Variants of an antibody Fv against an Acidobacteriota plasmid stabilization protein

The target was a plasmid stabilization protein from Acidobacteriota: MSQTSSPAHTKVAFKILFTEDALIDLEIILDYIRADDPEAAARFGNALLNHIELLATFPHIGAPVKQRKRVRKVLHTPVRIYYRIHEAKQIIEILHFWHTARQEPNF

The starting Fv, with its heavy (HC) and light (LC) chains each numbered sequentially, was: VH: EVQLVESGGGLVQPGGSLKLSCAASGFTFSDYEMNWVRQAPGKGLEWVARIESKGDNYDTYYADSVKDRFTISRDDSKNTAYLQMNNLKTEDTAVYYCARFDDDPYQPSEYWGQGTLVTVSS VL: QTVVTQEPSLTVSPGGTVTLTCGSSTGAITHFGDVNWVQQKPGQAPRGLIGSTNDRISGTPARFSGSLLGGKAALTLSGVQPEDEAEYYCLLSGKDSDVFGGGTKLTVL

Here is the predicted structure of the unmutated complex.
Amino acid sequence: MSQTSSPAHTKVAFKILFTEDALIDLEIILDYIRADDPEAAARFGNALLNHIELLATFPHIGAPVKQRKRVRKVLHTPVRIYYRIHEAKQIIEILHFWHTARQEPNF
Amino acid sequence: EVQLVESGGGLVQPGGSLKLSCAASGFTFSDYEMNWVRQAPGKGLEWVARIESKGDNYDTYYADSVKDRFTISRDDSKNTAYLQMNNLKTEDTAVYYCARFDDDPYQPSEYWGQGTLVTVSS
Amino acid sequence: QTVVTQEPSLTVSPGGTVTLTCGSSTGAITHFGDVNWVQQKPGQAPRGLIGSTNDRISGTPARFSGSLLGGKAALTLSGVQPEDEAEYYCLLSGKDSDVFGGGTKLTVL
């Protein structure tokens, strides 16, 4: 008998805040995909937003960025999501979306 | 109304010890990191120490100039941060401020106390 | 050891515009870091103006704005008033330490 998932994944999820840089990054990535395949861009955007919602529930799943306080990274292939955790306020601040083919950003 | 009130400053001889207190009110103290900043007479601001919130396991950090001599601590049940200063030197003479720096991207805020004077002199 | 550099002094006329900068010895300041700007008038405790690089602290006049500019943090005062004459410090937050700049003395003439 398969185990059902817990009904209480509605515990306080972190609020999501996008920086201006993150919104610009996202627009550039989606425009690049959209130019070739608009349906692929929509699917990628939706999948990315679903990943961010999961991240808001499990904020510590990303690896730490050792150079910066409370900054973490998580992979959503081929894009890495960089974010900061505001633990006391329960906010996830999305800092950048960064294509993995690029050299890592300056932290 | 948020208030930070430092106390415990005074005159002490080199090699002596002193413990400063920062009494906080008007906010949920355990949710915030707390900082000590000092200012020597006629000089600029120098960050001294930080103690993280309960959610960040109360981790502590120190400026190199005070490391191993100063200890920051907090008692969340009393809404108070402390700075234990040992082996004091004349260059530690300063006004000592406690501060809660901004870390709220939603409602930015920052608070400083009025400071307490520590004089280290023979 | 991180060194944070600010202009030692700047002068601006009332109604003018001035930009104070804050640079780090460890490299360009980015949005991965936090920058706070603090004002101090003679004989007074410091007062926060800007947090999180560009967020105006409650009570900070609208003429103050924070930004990143050419790899430095910047504090811009537009329409400077005589009461803005003060010393201005930037604070760069790192993982293991925070570092104040040396301060900029702003003179309003």
């Amino acid at each position: 008998m398969s185990q059902t998932s817990s009904p209480a994944h509605t515990k306080v999820a972190f609020k999501i805040l996008f920086t201006e840089d993150a919104l610009i990054d996202l627009e550039i990535i989606l425009d690049y995909i959209r130019a070739d395949d608009p349906e692929a861009a929509a699917r990628f955007g939706n999948a990315l937003l679903n990943h961010i919602e999961l991240l808001a529930t499990f904020p510590h799943i990303g690896a730490p960025v050792k150079q910066r306080k409370r900054v973490r990274k998580v992979l959503h292939t081929p894009v890495r999501i960089y974010y900061r955790i505001h633990e006391a306020k329960q906010i996830i601040e999305i800092l950048h979306f960064w294509h993995t083919a690029r050299q890592e950003p300056n932290f | 109304e948020v208030q930070l009130v430092e106390s415990g400053g005074g005159l002490v001889q080199p090699g002596g010890s002193l413990k400063l207190s920062c009494a906080a009110s008007g906010f949920t103290f355990s949710d915030y990191e707390m900082n000590w900043v000092r200012q020597a007479p006629g000089k600029g601001l120098e960050w001294v120490a930080r103690i993280e919130s309960k959610g960040d396991n109360y981790d502590t950090y120190y400026a190199d100039s005070v490391k191993d001599r100063f200890t920051i601590s907090r008692d969340d049940s009393k809404n108070t941060a402390y700075l234990q200063m040992n082996n004091l030197k004349t260059e530690d003479t300063a006004v000592y401020y406690c501060a809660r720096f901004d870390d709220d991207p939603y409602q930015p805020s920052e608070y400083w106390g009025q400071g307490t004077l520590v004089t280290v002199s023979s | 050891q991180t060194v944070v550099t600010q202009e030692p002094s700047l002068t601006v006329s009332p109604g003018g515009t001035v930009t104070l900068t804050c640079g780090s010895s460890t490299g360009a300041i980015t949005h991965f870091g936090d920058v706070n700007w603090v004002q101090q008038k003679p004989g007074q405790a410091p007062r926060g103006l800007i947090g999180s690089t560009n967020d105006r602290i409650s009570g900070t006049p609208a003429r103050f704005s924070g930004s990143l500019l050419g790899g430095k943090a910047a504090l811009t005062l537009s329409g400077v008033q005589p009461e803005d004459e003060a010393e201005y410090y930037c604070l760069l937050s790192g993982k293991d330490s925070d570092v104040f700049g040396g301060g900029t003395k702003l003179t309003v003439l």

All structures, and all gains, losses and neutral effects on binding, were computed rather than measured.

Trial 1. The predicted outcome of arginine in place of LC His31 and histidine in place of LC Gly33, both in CDR-L1, was a large gain in binding. LC His31 had hydrogen-bonded to target Asp21, whereas the longer, cationic arginine formed a salt bridge with helical Asp25 and a hydrogen bond to His96. LC His33 added packing against target Phe107, while LC Thr30 lost target Asp21's distant counterpart in the interface, Asn106. Neither mutation could be credited alone, and both entered the running best.

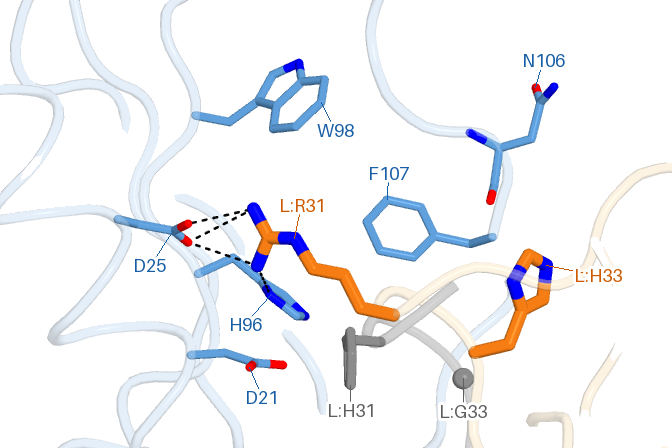
Arginine and histidine in place of LC His31 and Gly33 (old side chains gray, new orange), with target Asp21, Asp25, His96 and Phe107 in blue. In every panel, a dashed line is a polar contact in that particular model; the text goes by what most predictions agree on, which may be fewer bonds.

Trial 2. For modelled binding, glycine in place of HC Asp103 was highly detrimental. This CDR-H3 aspartate had formed a salt bridge with target Arg70, while glycine only grazed target His86. The lost charge, and perhaps a more flexible loop, probably accounted for the decline.

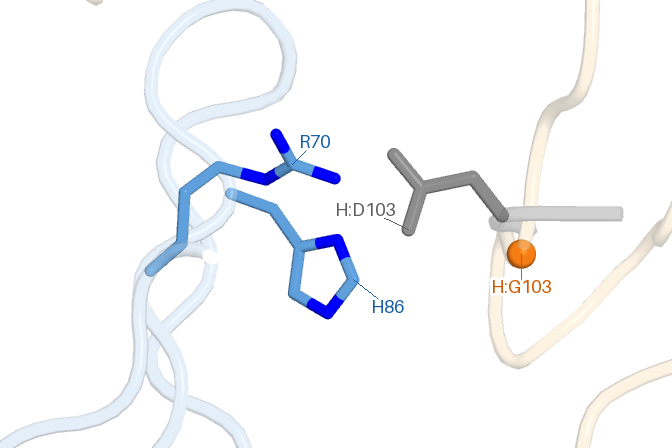
Glycine in place of HC Asp103, with target Arg70 and His86.

Trial 3. The model indicated that tryptophan in place of HC Tyr32 left the interface about as strong as before. The CDR-H1 tyrosine had scarcely reached target Lys89. The larger indole rested against target Ala88 without evident benefit and was not retained.

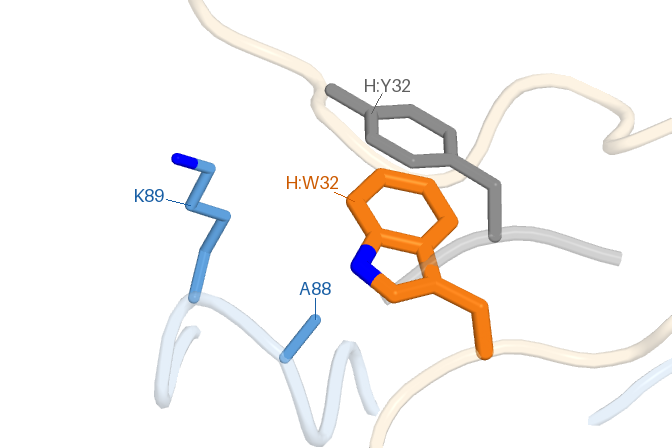
Tryptophan in place of HC Tyr32, with target Ala88 and Lys89.

Trial 4. Aspartate in place of LC His33 greatly impaired predicted binding. Packing against target Phe107 gave way to a salt bridge with target Arg68, but LC Asp34 lost its own bridges to target Arg68 and Arg84. The new carboxylate seemed to compete with its neighbor.

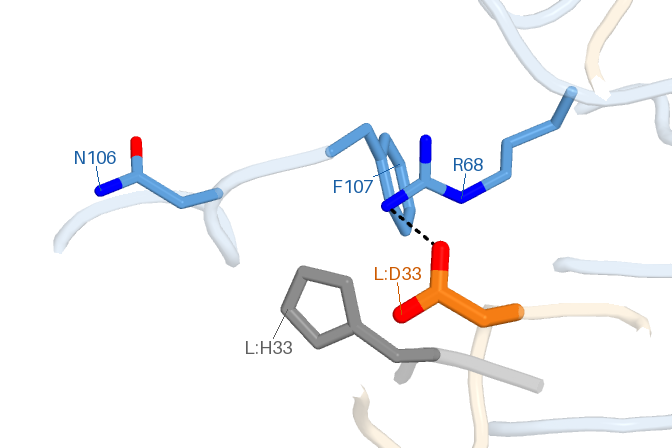
Aspartate in place of LC His33, with target Arg68, Asn106 and Phe107.

Trial 5. With alanine in place of HC Pro105 and tyrosine in place of LC Asp34, computed affinity fell sharply. The proline had lain against target Leu17 and His86, both on strands, and the aspartate had paired with target Arg68 and Arg84. The variant could not be placed reliably on the target, so its contacts were unknown and neither mutation could be singled out.

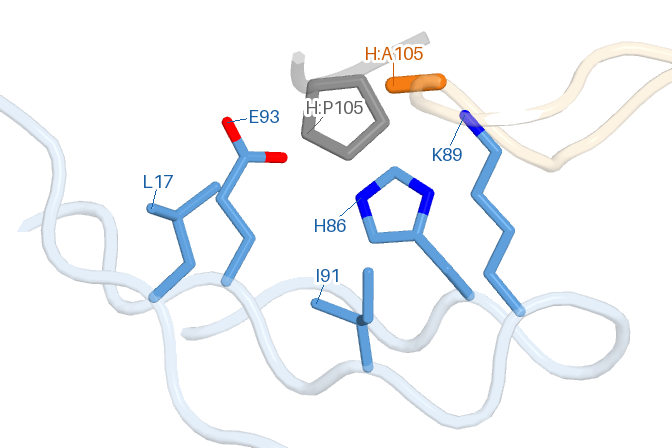
Alanine in place of HC Pro105, with target Leu17, His86 and Ile91.

Trial 6. The predicted outcome of aspartate in place of HC Glu33 was a loss of binding. Either acid formed salt bridges from CDR-H1 to target Lys69 and Arg70, but HC Glu52 now lost its bridge to target Arg70. The shorter side chain may have held this basic loop in a less favorable position.

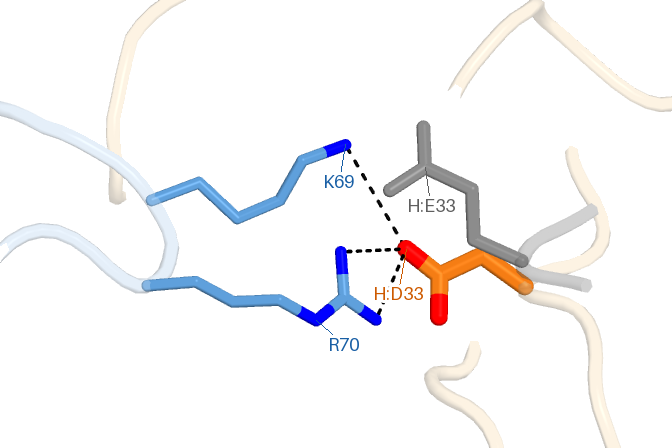
Aspartate in place of HC Glu33, with target Lys69 and Arg70.

Trial 7. For modelled binding, glutamate in place of HC Gly55 together with lysine in place of LC Asp34 was highly detrimental. The glycine had just brushed target Glu87, and the aspartate had bridged target Arg68 and Arg84. Each mutation could have brought like charges together, but no dependable pose emerged to support this reading.

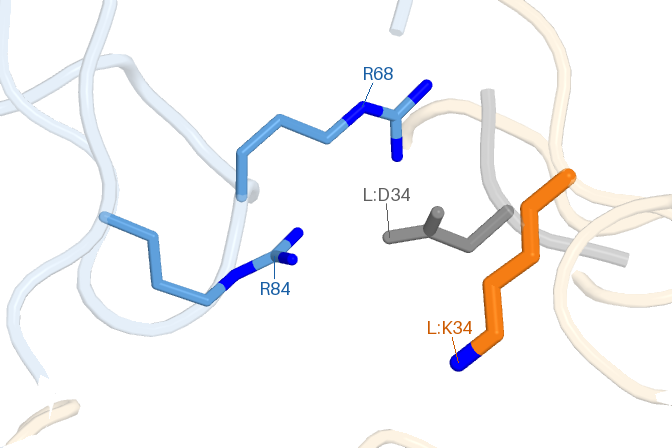
Lysine in place of LC Asp34, with target Arg68 and Arg84.

Trial 8. The model indicated that arginine in place of HC Asp103 and valine in place of LC Phe32 greatly weakened the interface. The charge reversal removed the salt bridge to target Arg70. The phenyl ring had nestled among target His96, Trp98, Pro105 and Phe107, and of these the smaller valine kept only Phe107, while also resting against target Arg68. The pose shifted, and the share of each mutation remained unresolved.

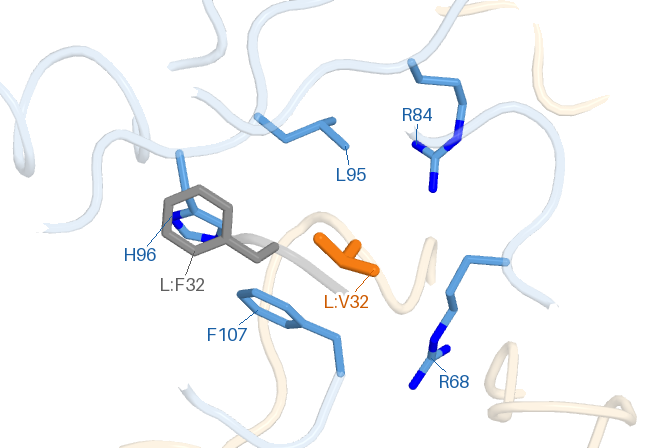
Valine in place of LC Phe32, with target Arg68, Arg84, His96 and Phe107.

Trial 9. Isoleucine in place of HC Asp31 impaired predicted binding. Both side chains lay against target Ala88, so the added hydrophobicity in CDR-H1 found no new partner. HC Asp56 stopped packing against target Arg70, but the contacts offered little further explanation.

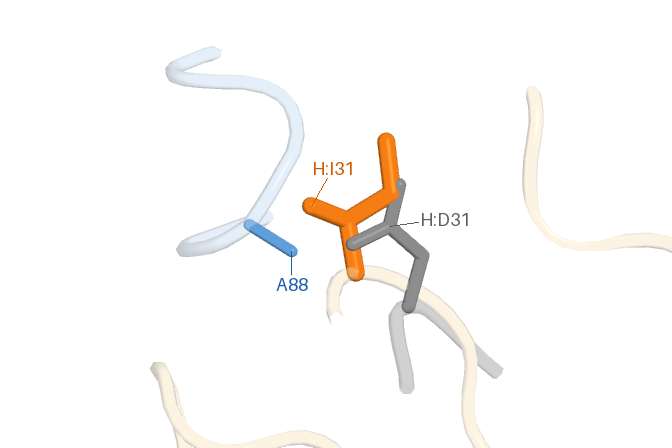
Isoleucine in place of HC Asp31, with target Ala88.

Trial 10. With tyrosine in place of LC Phe32, computed affinity dropped steeply. Tyrosine kept the backbone hydrogen bond to target Arg68 and the packing against target His96, Pro105 and Phe107, but lost Trp98. This largely aromatic site apparently accommodated the polar hydroxyl poorly.

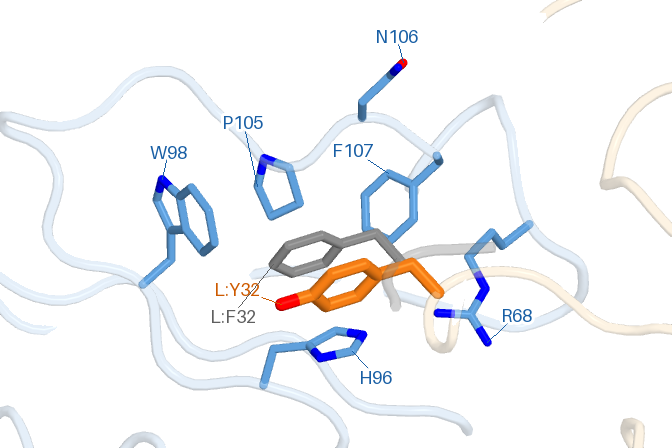
Tyrosine in place of LC Phe32, with target His96, Trp98, Pro105 and Phe107.

Trial 11. The predicted outcome of leucine in place of HC Arg50 was a loss of binding. The CDR-H2 arginine had packed against target Lys69 despite their like charges. Leucine kept the packing without the repulsion, but LC Lys95 in CDR-L3 lost its packing against target Arg68, suggesting an indirect cost.

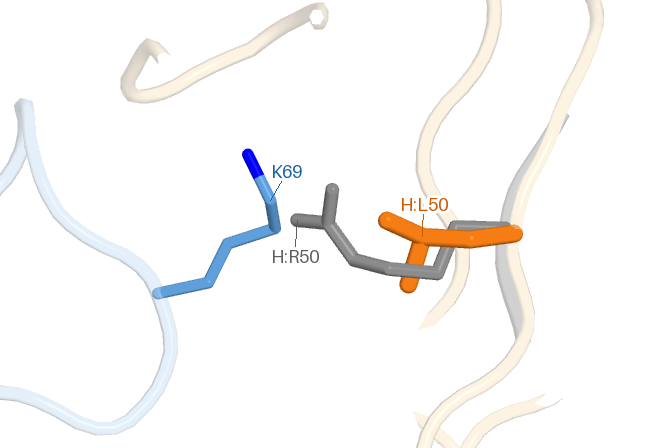
Leucine in place of HC Arg50, with target Lys69.

Trial 12. For modelled binding, alanine in place of HC Arg50 was detrimental. Unlike arginine, the methyl group hardly reached target Lys69. The effects appeared to spread, as HC Glu33 lost its bridge to target Arg70, and LC His33 and Lys95 lost packing against target Phe107 and Lys66, respectively.

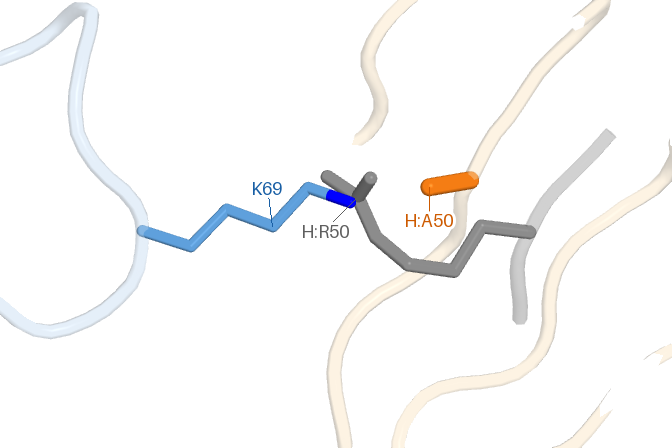
Alanine in place of HC Arg50, with target Lys69.

Trial 13. The model indicated that glutamate in place of HC Arg50 weakened the interface. Glutamate turned the like-charge pairing with target Lys69 into a salt bridge, yet LC Lys95 lost packing against target Lys66 and a backbone hydrogen bond to target Gln67. Every replacement disturbed LC Lys95, so the arginine may have helped seat CDR-L3 against this loop.

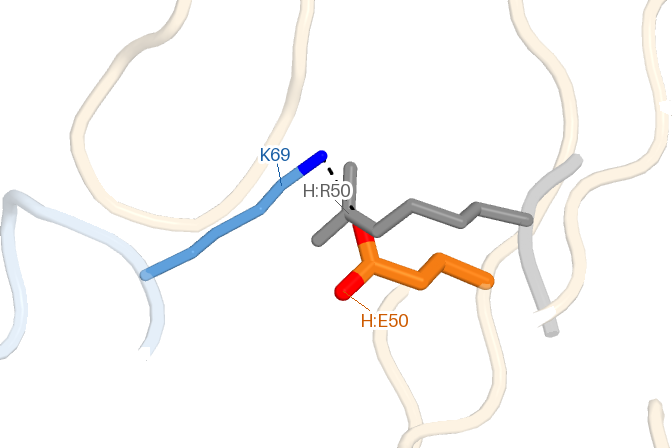
Glutamate in place of HC Arg50, with target Lys69.

Trial 14. Tyrosine in place of HC Gly55 improved predicted binding. Where glycine had only skimmed target Glu87, the CDR-H2 ring lay against helical Glu87 and Ala88. HC Asp56 also no longer sat near the like charge of target Glu87. Added packing and reduced repulsion plausibly both helped, and the mutation joined the running best.

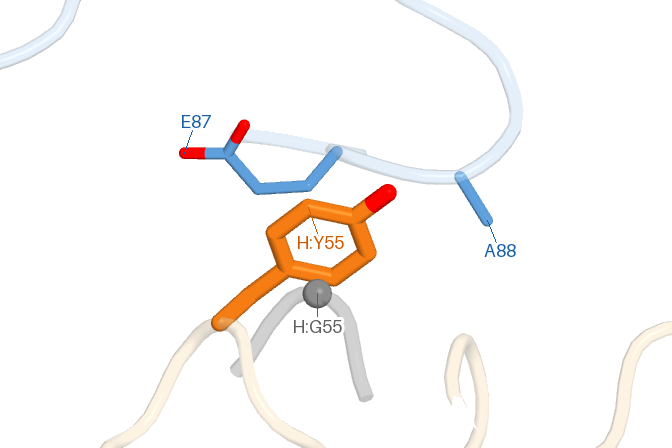
Tyrosine in place of HC Gly55, with target Glu87 and Ala88.

Trial 15. With isoleucine in place of LC His33, computed affinity declined. Both residues packed against target Phe107, so the contacts did not explain the difference, although a flat ring may have fitted better than a branched chain.

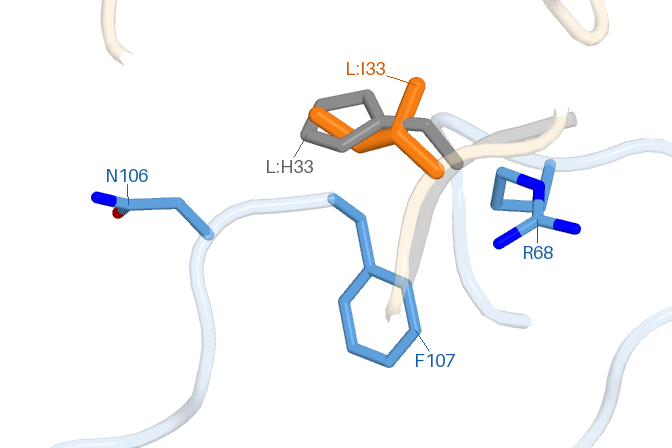
Isoleucine in place of LC His33, with target Arg68, Asn106 and Phe107.

Trial 16. The predicted outcome of tyrosine in place of HC Asp56 and phenylalanine in place of HC Pro105 was a large loss of binding. Tyrosine touched target Arg70 and Glu87 but forfeited the salt bridge to Arg70. Phenylalanine kept target Leu17 while exchanging His86 and Ile91 for Glu93. The lost charge, the altered CDR-H3 fit or both could have been responsible.

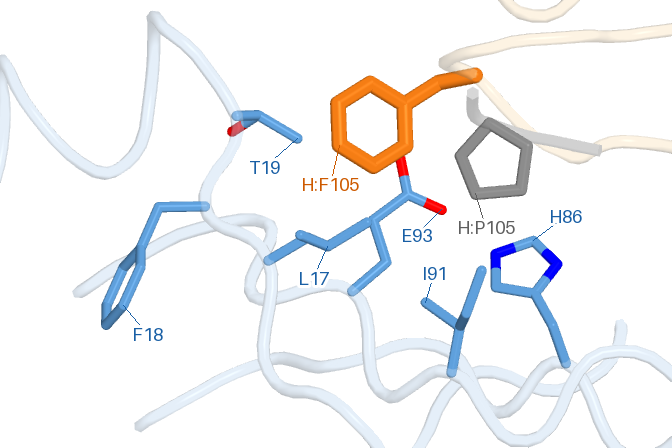
Phenylalanine in place of HC Pro105, with target Leu17, His86, Ile91 and Glu93.

Trial 17. For modelled binding, lysine in place of LC Asp55 was beneficial. The CDR-L2 aspartate had made no consistent contact, and lysine only just reached target Glu93. HC Asp102 gained a salt bridge to target Lys89, while HC Glu33, Glu52 and Asp56 lost theirs to target Arg70. These contacts did not clearly explain the gain, though a better charge match near target Glu93 may have contributed. The mutation joined the running best.

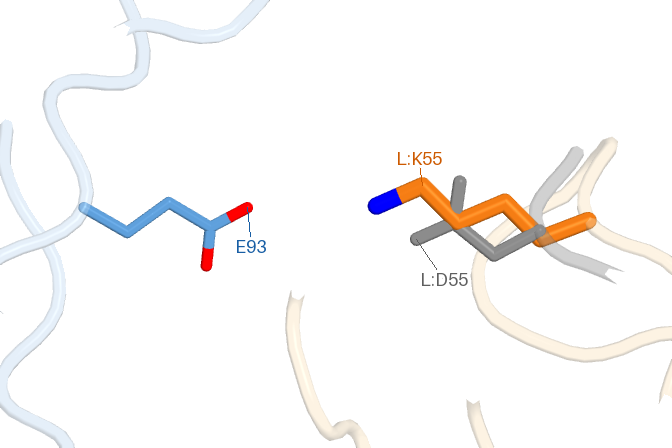
Lysine in place of LC Asp55, with target Glu93.

The best design overall carried LC Arg31, His33 and Lys55 with HC Tyr55, and was predicted to bind far better than the starting Fv: VH: EVQLVESGGGLVQPGGSLKLSCAASGFTFSDYEMNWVRQAPGKGLEWVARIESKYDNYDTYYADSVKDRFTISRDDSKNTAYLQMNNLKTEDTAVYYCARFDDDPYQPSEYWGQGTLVTVSS VL: QTVVTQEPSLTVSPGGTVTLTCGSSTGAITRFHDVNWVQQKPGQAPRGLIGSTNKRISGTPARFSGSLLGGKAALTLSGVQPEDEAEYYCLLSGKDSDVFGGGTKLTVL

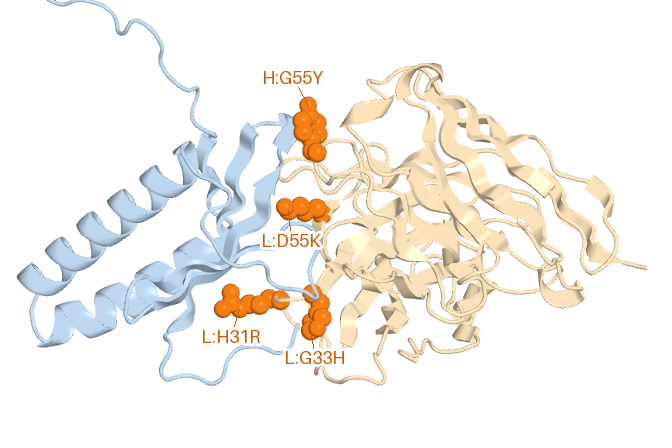
The final complex, with the target pale blue, the binder pale orange and side chains differing from the start as orange spheres.

The predictions favored acids facing the target's basic residues: HC Glu33 at Lys69, HC Asp103 at Arg70 and Arg84, and LC Asp34 at Arg68 and Arg84. They favored cations toward its acids, with LC Lys55 near Glu93 and LC Arg31, introduced only alongside LC His33, at Asp21 and Asp25. Rings supplied the preferred packing: LC Phe32 among target His96, Trp98, Pro105 and Phe107, LC His33 on target Phe107, and HC Tyr55 on target Glu87 and Ala88. Compact HC Pro105 covered target Leu17, His86 and Ile91, although it was replaced only in paired mutations. The predictions disfavored a hydroxyl on LC Phe32, an acid or branched chain at LC His33, a shorter acid at HC Glu33, isoleucine at HC Asp31, removal of the HC Asp103 carboxylate, and every tested replacement of HC Arg50, even one that relieved its apparent charge clash.